The target was YdeO, a helix-turn-helix transcriptional regulator from Enterobacteriaceae: MLSVSGKVRNIVNMKLAHPWKLKDICDCLYISESLLKKKLKQEQTTFSQILLDARMQHAKNLIRVEGSVNKIAEQCGYASTSYFIYAFRKHFGNSPKRVSKEYRCQSHMGMNTGNTMNALAILLFANE

The starting binder was a 124-residue nanobody, numbered sequentially here: QVQLQESGGGLVQPGGSLRLSCAASGFTSSNYVMSWVRQAPGEGREWVSDITLSTGWTFYADSVKGRFTIARDNVKNTLYLLMDSLKSDDTAVYYCARPKEDDNVPTGEFDLHWGQGTQVTVSS

Predicted complex (target, then binder):
Amino acid sequence: MLSVSGKVRNIVNMKLAHPWKLKDICDCLYISESLLKKKLKQEQTTFSQILLDARMQHAKNLIRVEGSVNKIAEQCGYASTSYFIYAFRKHFGNSPKRVSKEYRCQSHMGMNTGNTMNALAILLFANE
Amino acid sequence: QVQLQESGGGLVQPGGSLRLSCAASGFTSSNYVMSWVRQAPGEGREWVSDITLSTGWTFYADSVKGRFTIARDNVKNTLYLLMDSLKSDDTAVYYCARPKEDDNVPTGEFDLHWGQGTQVTVSS
């Protein structure tokens, strides 16, 4: 049985680029906004936090296969690439460009030296 | 109706200090992030600092860490930016901003309420 936050996460993950509103979730779950907010607070989260976390996790995954920060921002539902970069840096502690560079540099060096990912890359990708 | 009004800007010498204020009214309490954003002439916007109202958690751009301090006064509903060790590169219009909707994630600048801005000029 999924928690209420788990149900919300499953809903937003169907299309993370969709401009999800709290009302959309309430309509999917047949629940009032006040009751949904109460249940999520009991689980120590909010709709906004769940959506933000899901979009940032998606951005982290896309960095592995997509070199364009503009395309990553769009696929994560951001209308502004500069706003996406700010949000990503706030969430992970480094810009998408820096994280992408470190991932690709670490992958290339790992083939030559056998060294592990640097501390930032380990933090970002170890909890997949 | 949400209103944001900045004040406290002015002309200051390099190494000087300023305190900016943002008076906020007309919004309901929630898990909001309030931000200071600056824009120098001919430049893009830079997110300088923010604070999450529910937790007090703060963020600073690398360019201002150790020099700027964000703070709030919940009684006065006022956001502050304490700026020390000012440099010429800090010259900009400073805006405060917050999300338009408390239950949704902003996707860009148009999802924010903005103040009118206050000019900070650092010049010898």

The site spanned several YdeO helices and adjoining loops. The binder's CDR3 loop ran from target Lys21, Leu22 and Lys37, past Ser48, Leu51 and Leu52, to the stretch from Gly77 to Tyr83. CDR2 and nearby framework residues covered target Tyr83, Tyr86, Arg89 and Lys90. All structures and outcomes here were computed, not measured. Each candidate was compared with the baseline, the best design up to that point.

The first candidate had proline in place of Asn104, a CDR3 residue that lay against target Lys21 and hydrogen-bonded to Ser48 and the backbone of Leu22. The result was a steep decline in predicted binding. No reliable pose emerged, plausibly because proline lacks both the side-chain amide and the backbone NH with which asparagine donates hydrogen bonds.

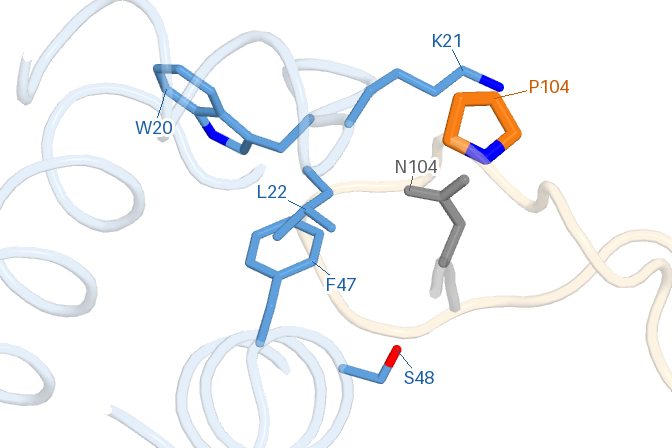
Proline (orange) in place of Asn104 (gray), overlaid on the baseline pose near target Lys21, Leu22 and Ser48 (blue). The close-ups each come from a single predicted structure, whose polar contacts are dashed; some don't hold up in repeat predictions, and the text doesn't count them.

Threonine was tried in place of CDR3's Glu109, which hydrogen-bonded to target Ser80 and Ser82. Carrying it, the binder was predicted to attach far less firmly. The complex could not be modelled with confidence, and threonine may have been too short to reach the two serines.

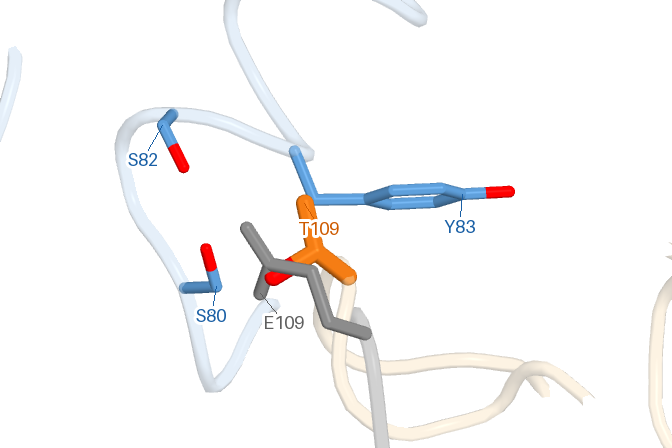
Threonine in place of Glu109, overlaid on the baseline pose near target Ser80, Ser82 and Tyr83.

Next came isoleucine in place of Asp102, a CDR3 residue that only grazed target Ser48. Predicted binding was greatly diminished, with no dependable pose. So slight a contact did not explain the loss, though the aspartate may have helped shape the loop.

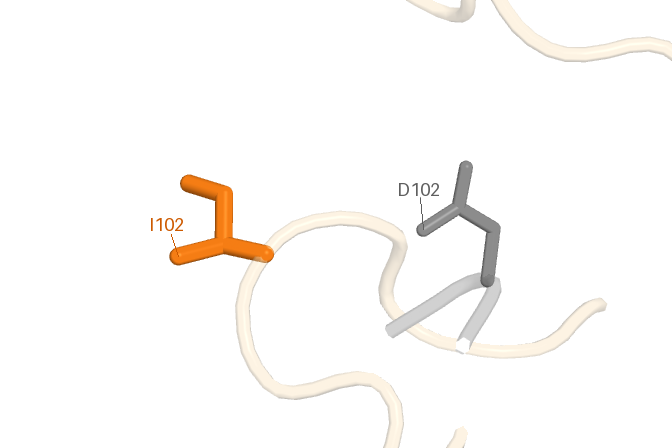
Isoleucine in place of Asp102, overlaid on the baseline pose, with no target residue near enough to draw.

In CDR2, proline went in place of Trp57, which rested against target Lys90. The mutation appeared favorable to predicted binding and joined the baseline. Proline made no lasting contact with the target, so the contacts left the gain unexplained; one possibility is that it stiffened CDR2 in a useful shape.

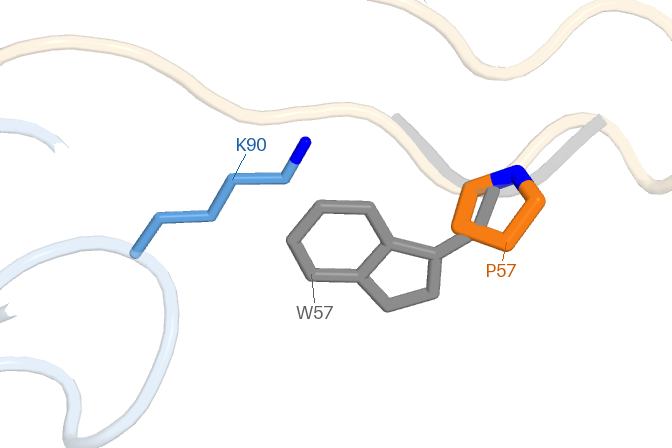
Proline in place of Trp57, shown with target Lys90.

Serine was then put in place of CDR2's Asp50, which hydrogen-bonded to target Tyr86, formed a salt bridge with Lys90 and lay against both. In this variant, the modelled interaction was severely weakened. No convincing pose was found, probably because a short, neutral serine could not keep the salt bridge.

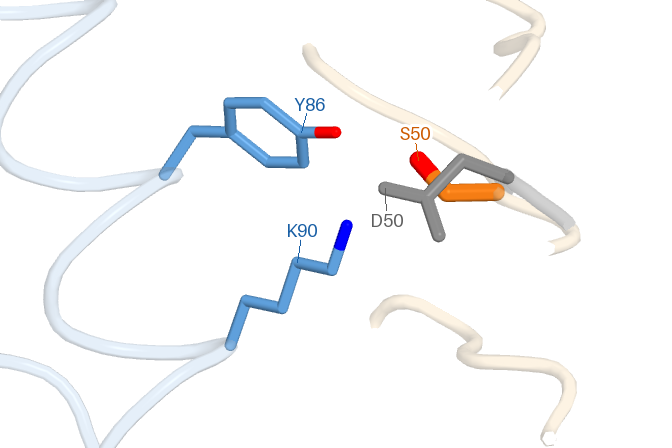
Serine in place of Asp50, overlaid on the baseline pose near target Tyr86 and Lys90.

Another CDR2 candidate had tyrosine in place of Phe59, whose ring sat against target Tyr86, Arg89 and Lys90. This brought no real shift in predicted binding, and phenylalanine stayed. Tyrosine lost the contact with Arg89 but still met Tyr86 and Lys90, suggesting that the shared ring did the work.

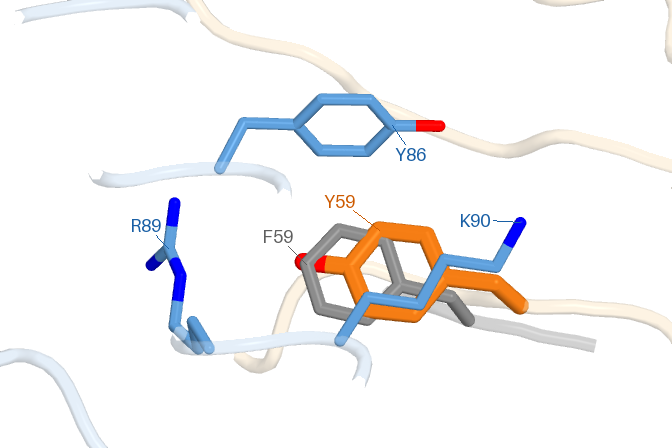
Tyrosine in place of Phe59, beside target Tyr86, Arg89 and Lys90.

Glycine was tested in place of Asn104, which in this baseline touched target Lys21 and hydrogen-bonded to the Leu22 backbone. With it, the binder was expected to hold much less firmly, and it could not be placed reliably. Flexible glycine and rigid proline had now fared alike, which pointed to the missing asparagine side chain as the common cause.

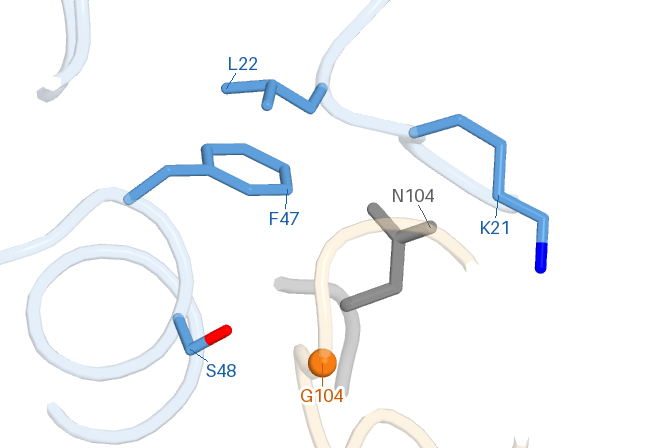
Glycine in place of Asn104, overlaid on the baseline pose near target Lys21, Leu22 and Ser48.

Glutamate was examined in place of Asp50, the partner of target Tyr86 and Lys90. Computed binding was essentially unaffected, and aspartate was retained. Glutamate kept both the hydrogen bond and the salt bridge. Set beside serine, this implied that the carboxylate mattered more than the exact length of the side chain.

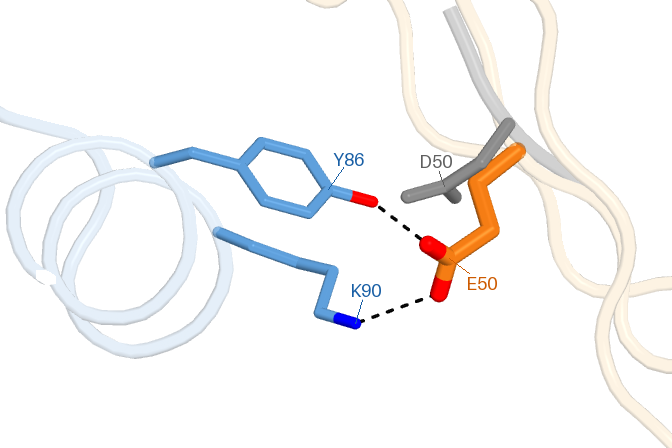
Glutamate in place of Asp50, beside target Tyr86 and Lys90.

In CDR3, leucine went in place of Pro106, which leaned on target Tyr83. The mutation appeared strongly unfavorable to predicted binding. Leucine still touched Tyr83, but the pose moved: binder Asp103 lost its salt bridge to target Lys37 and its contact with Leu22, while binder Val105 picked up target Gln49. Proline's restricted backbone had probably kept its neighbors aligned.

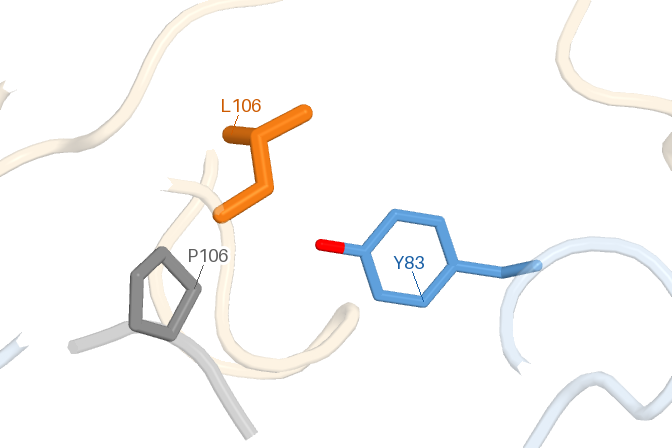
Leucine in place of Pro106 near target Tyr83, with the earlier binder overlaid on the new pose.

Alanine was placed in CDR3 instead of Gly108, which only brushed target Ser80 and Tyr83. In this variant, the modelled interaction was strengthened, and Ala108 joined Pro57 in the baseline. Alanine settled against target Ala79 and Ser80, and binder Phe110 regained contact with that same Ala79, although binder Phe59 lost target Arg89. The methyl group likely filled a small gap and may have steadied the loop.

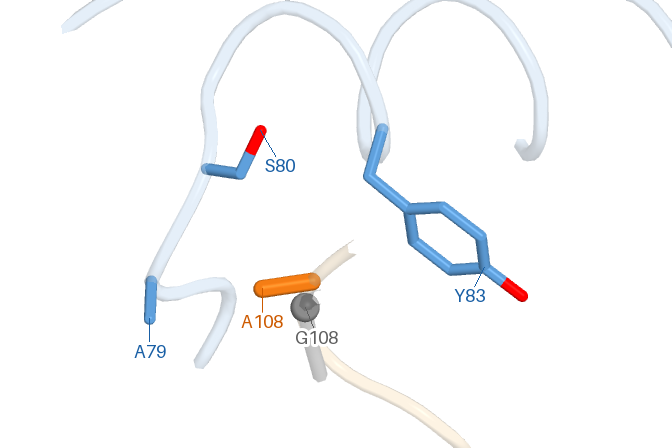
Alanine in place of Gly108, beside target Ala79, Ser80 and Tyr83.

Phenylalanine in place of Pro106 changed the residue lying against target Tyr83. What followed was a sharp decline in predicted binding. The new residue touched Tyr83 and added a backbone hydrogen bond to it, but the binder shifted, separating its Glu101 from target Lys21 and its Val105 from target Leu51. As with leucine, keeping the local contact apparently could not replace proline's compact, rigid shape.

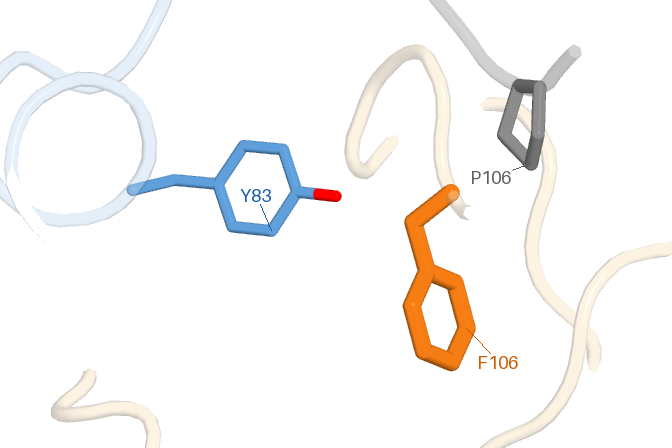
Phenylalanine in place of Pro106 near target Tyr83, with the earlier binder overlaid on the new pose.

Tryptophan was tried in place of CDR3's Val105, which nestled against target Ser48, Leu51 and Leu52. Carrying it, the binder was predicted to attach far less firmly. Tryptophan kept Ser48 and Leu52 and reached target Lys90, but left Leu51, and binder Thr107 lost its backbone hydrogen bonds to target Ala79 and Ser80. The broad, rigid ring probably pushed the loop out of position.

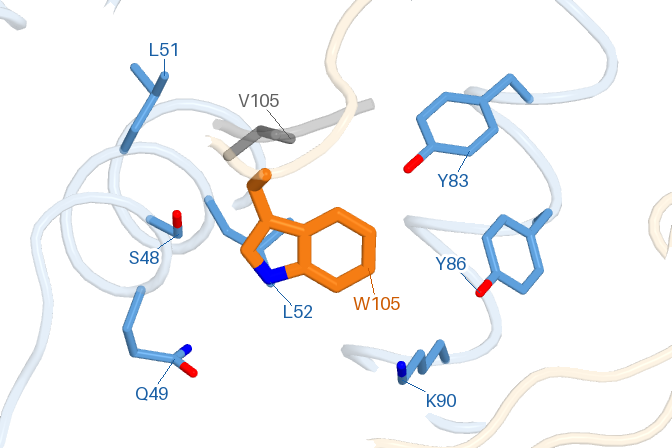
Tryptophan in place of Val105, among target residues including Ser48, Leu51, Leu52 and Lys90.

Valine was examined in place of CDR3's Asp103, which touched target Leu22 and formed a salt bridge with Lys37. Predicted binding was about the same, so aspartate remained. Valine found no stable partner and binder Glu101 lost its salt bridge to target Lys21, but binder Asn104 gained contacts with target Phe47 and Ser48. These changes may have cancelled out.

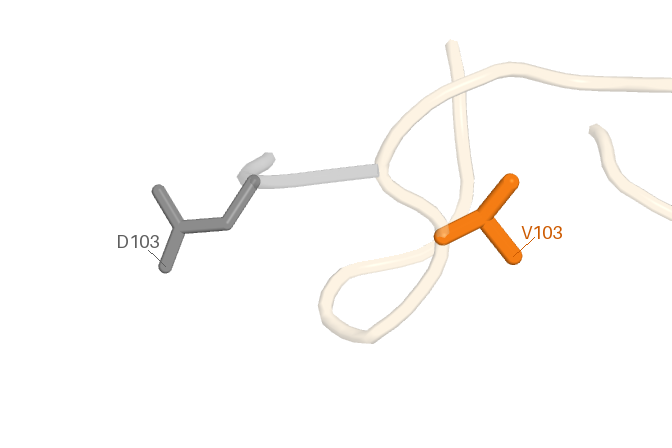
Valine in place of Asp103, with the earlier binder overlaid on the new pose and no target residue near enough to draw.

Methionine then went in place of Val105, next to target Ser48, Leu51 and Leu52. It appeared favorable to computed binding and was carried forward. Methionine kept all three contacts, extended to target Arg55 and Tyr78, and made a backbone hydrogen bond to Ser48. Its slender, flexible chain could presumably follow this largely hydrophobic surface in a way that tryptophan could not.

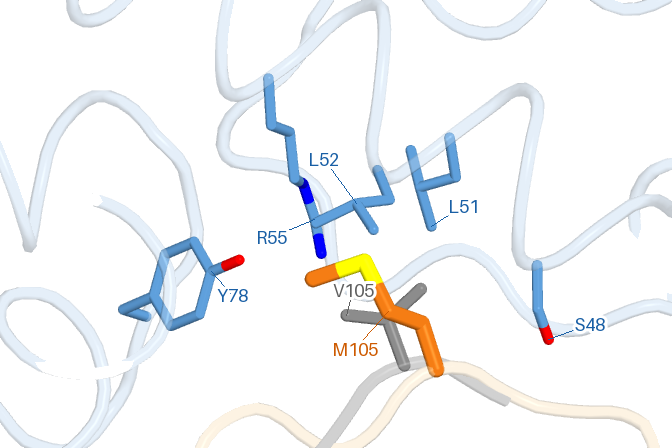
Methionine in place of Val105, among target Ser48, Leu51, Leu52, Arg55 and Tyr78.

Asparagine was tested in place of Pro106, still resting on target Tyr83. In this variant, the predicted interaction was greatly weakened, and no trustworthy pose remained. Aliphatic, aromatic and polar replacements had all done poorly, consistent with a need for proline's hold on the backbone.

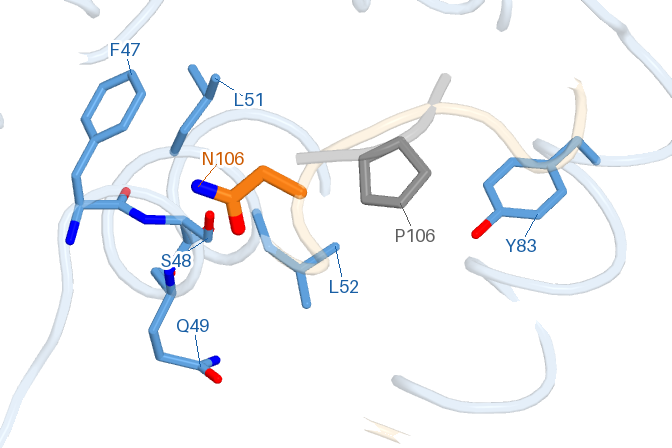
Asparagine in place of Pro106, overlaid on the baseline pose near target Ser48, Leu51, Leu52 and Tyr83.

Serine was put in place of Phe59, which contacted target Tyr86, Arg89 and Lys90 in this baseline. That produced a large decline in predicted binding. Serine only skimmed Lys90, and since tyrosine had been tolerated, the loss of a broad aromatic surface was the likely cause.

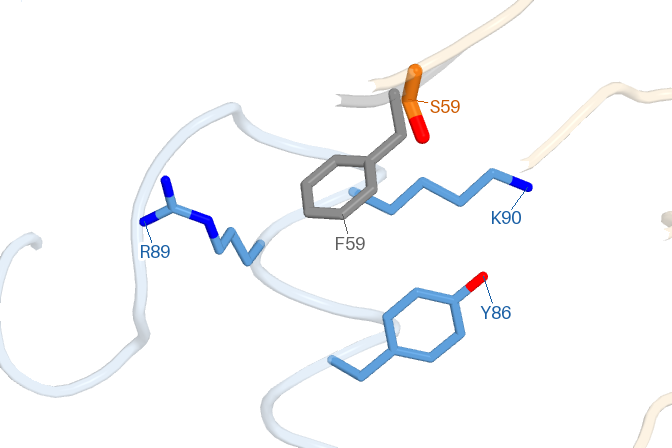
Serine in place of Phe59, shown with target Tyr86, Arg89 and Lys90.

The best design carried proline in place of Trp57, methionine in place of Val105 and alanine in place of Gly108. It had a confidently modelled interface and was predicted to bind far better than the start. Its sequence was: QVQLQESGGGLVQPGGSLRLSCAASGFTSSNYVMSWVRQAPGEGREWVSDITLSTGPTFYADSVKGRFTIARDNVKNTLYLLMDSLKSDDTAVYYCARPKEDDNMPTAEFDLHWGQGTQVTVSS

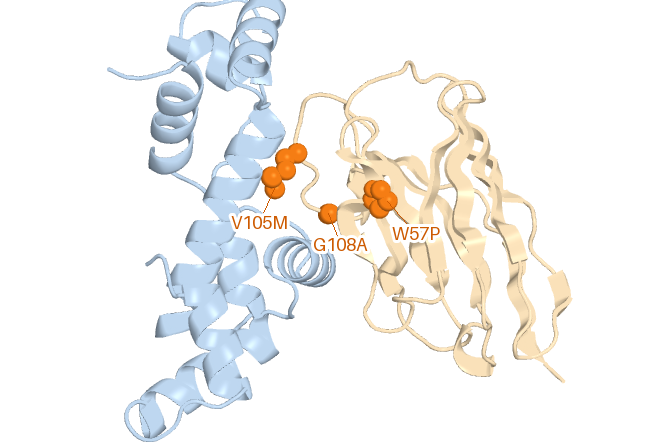
The final complex, with YdeO in pale blue, the binder in pale orange and the side chains of Pro57, Met105 and Ala108 as orange spheres.

Against YdeO, the predictions favored a precisely shaped CDR3. It had asparagine at 104 to bond to the target's Leu22 backbone, a long, flexible hydrophobic side chain at 105 to span target Leu51, Leu52 and Tyr78, and proline at 106 against target Tyr83. Further along, the backbone of binder Thr107 paired with target Ala79 and Ser80, alanine did better than glycine at 108, and glutamate at 109 reached target Ser80 and Ser82. In CDR2, the predictions favored a carboxylate at 50 and an aromatic ring at 59, both facing target Tyr86 and Lys90, and proline over tryptophan at 57.

They tolerated losing the binder's charge at 103, but argued against serine at 50 or 59, threonine at 109, a bulky ring at 105 and every replacement tried at 104 or 106. They also disfavored isoleucine at 102, a reminder that a residue can matter even when it hardly meets the target.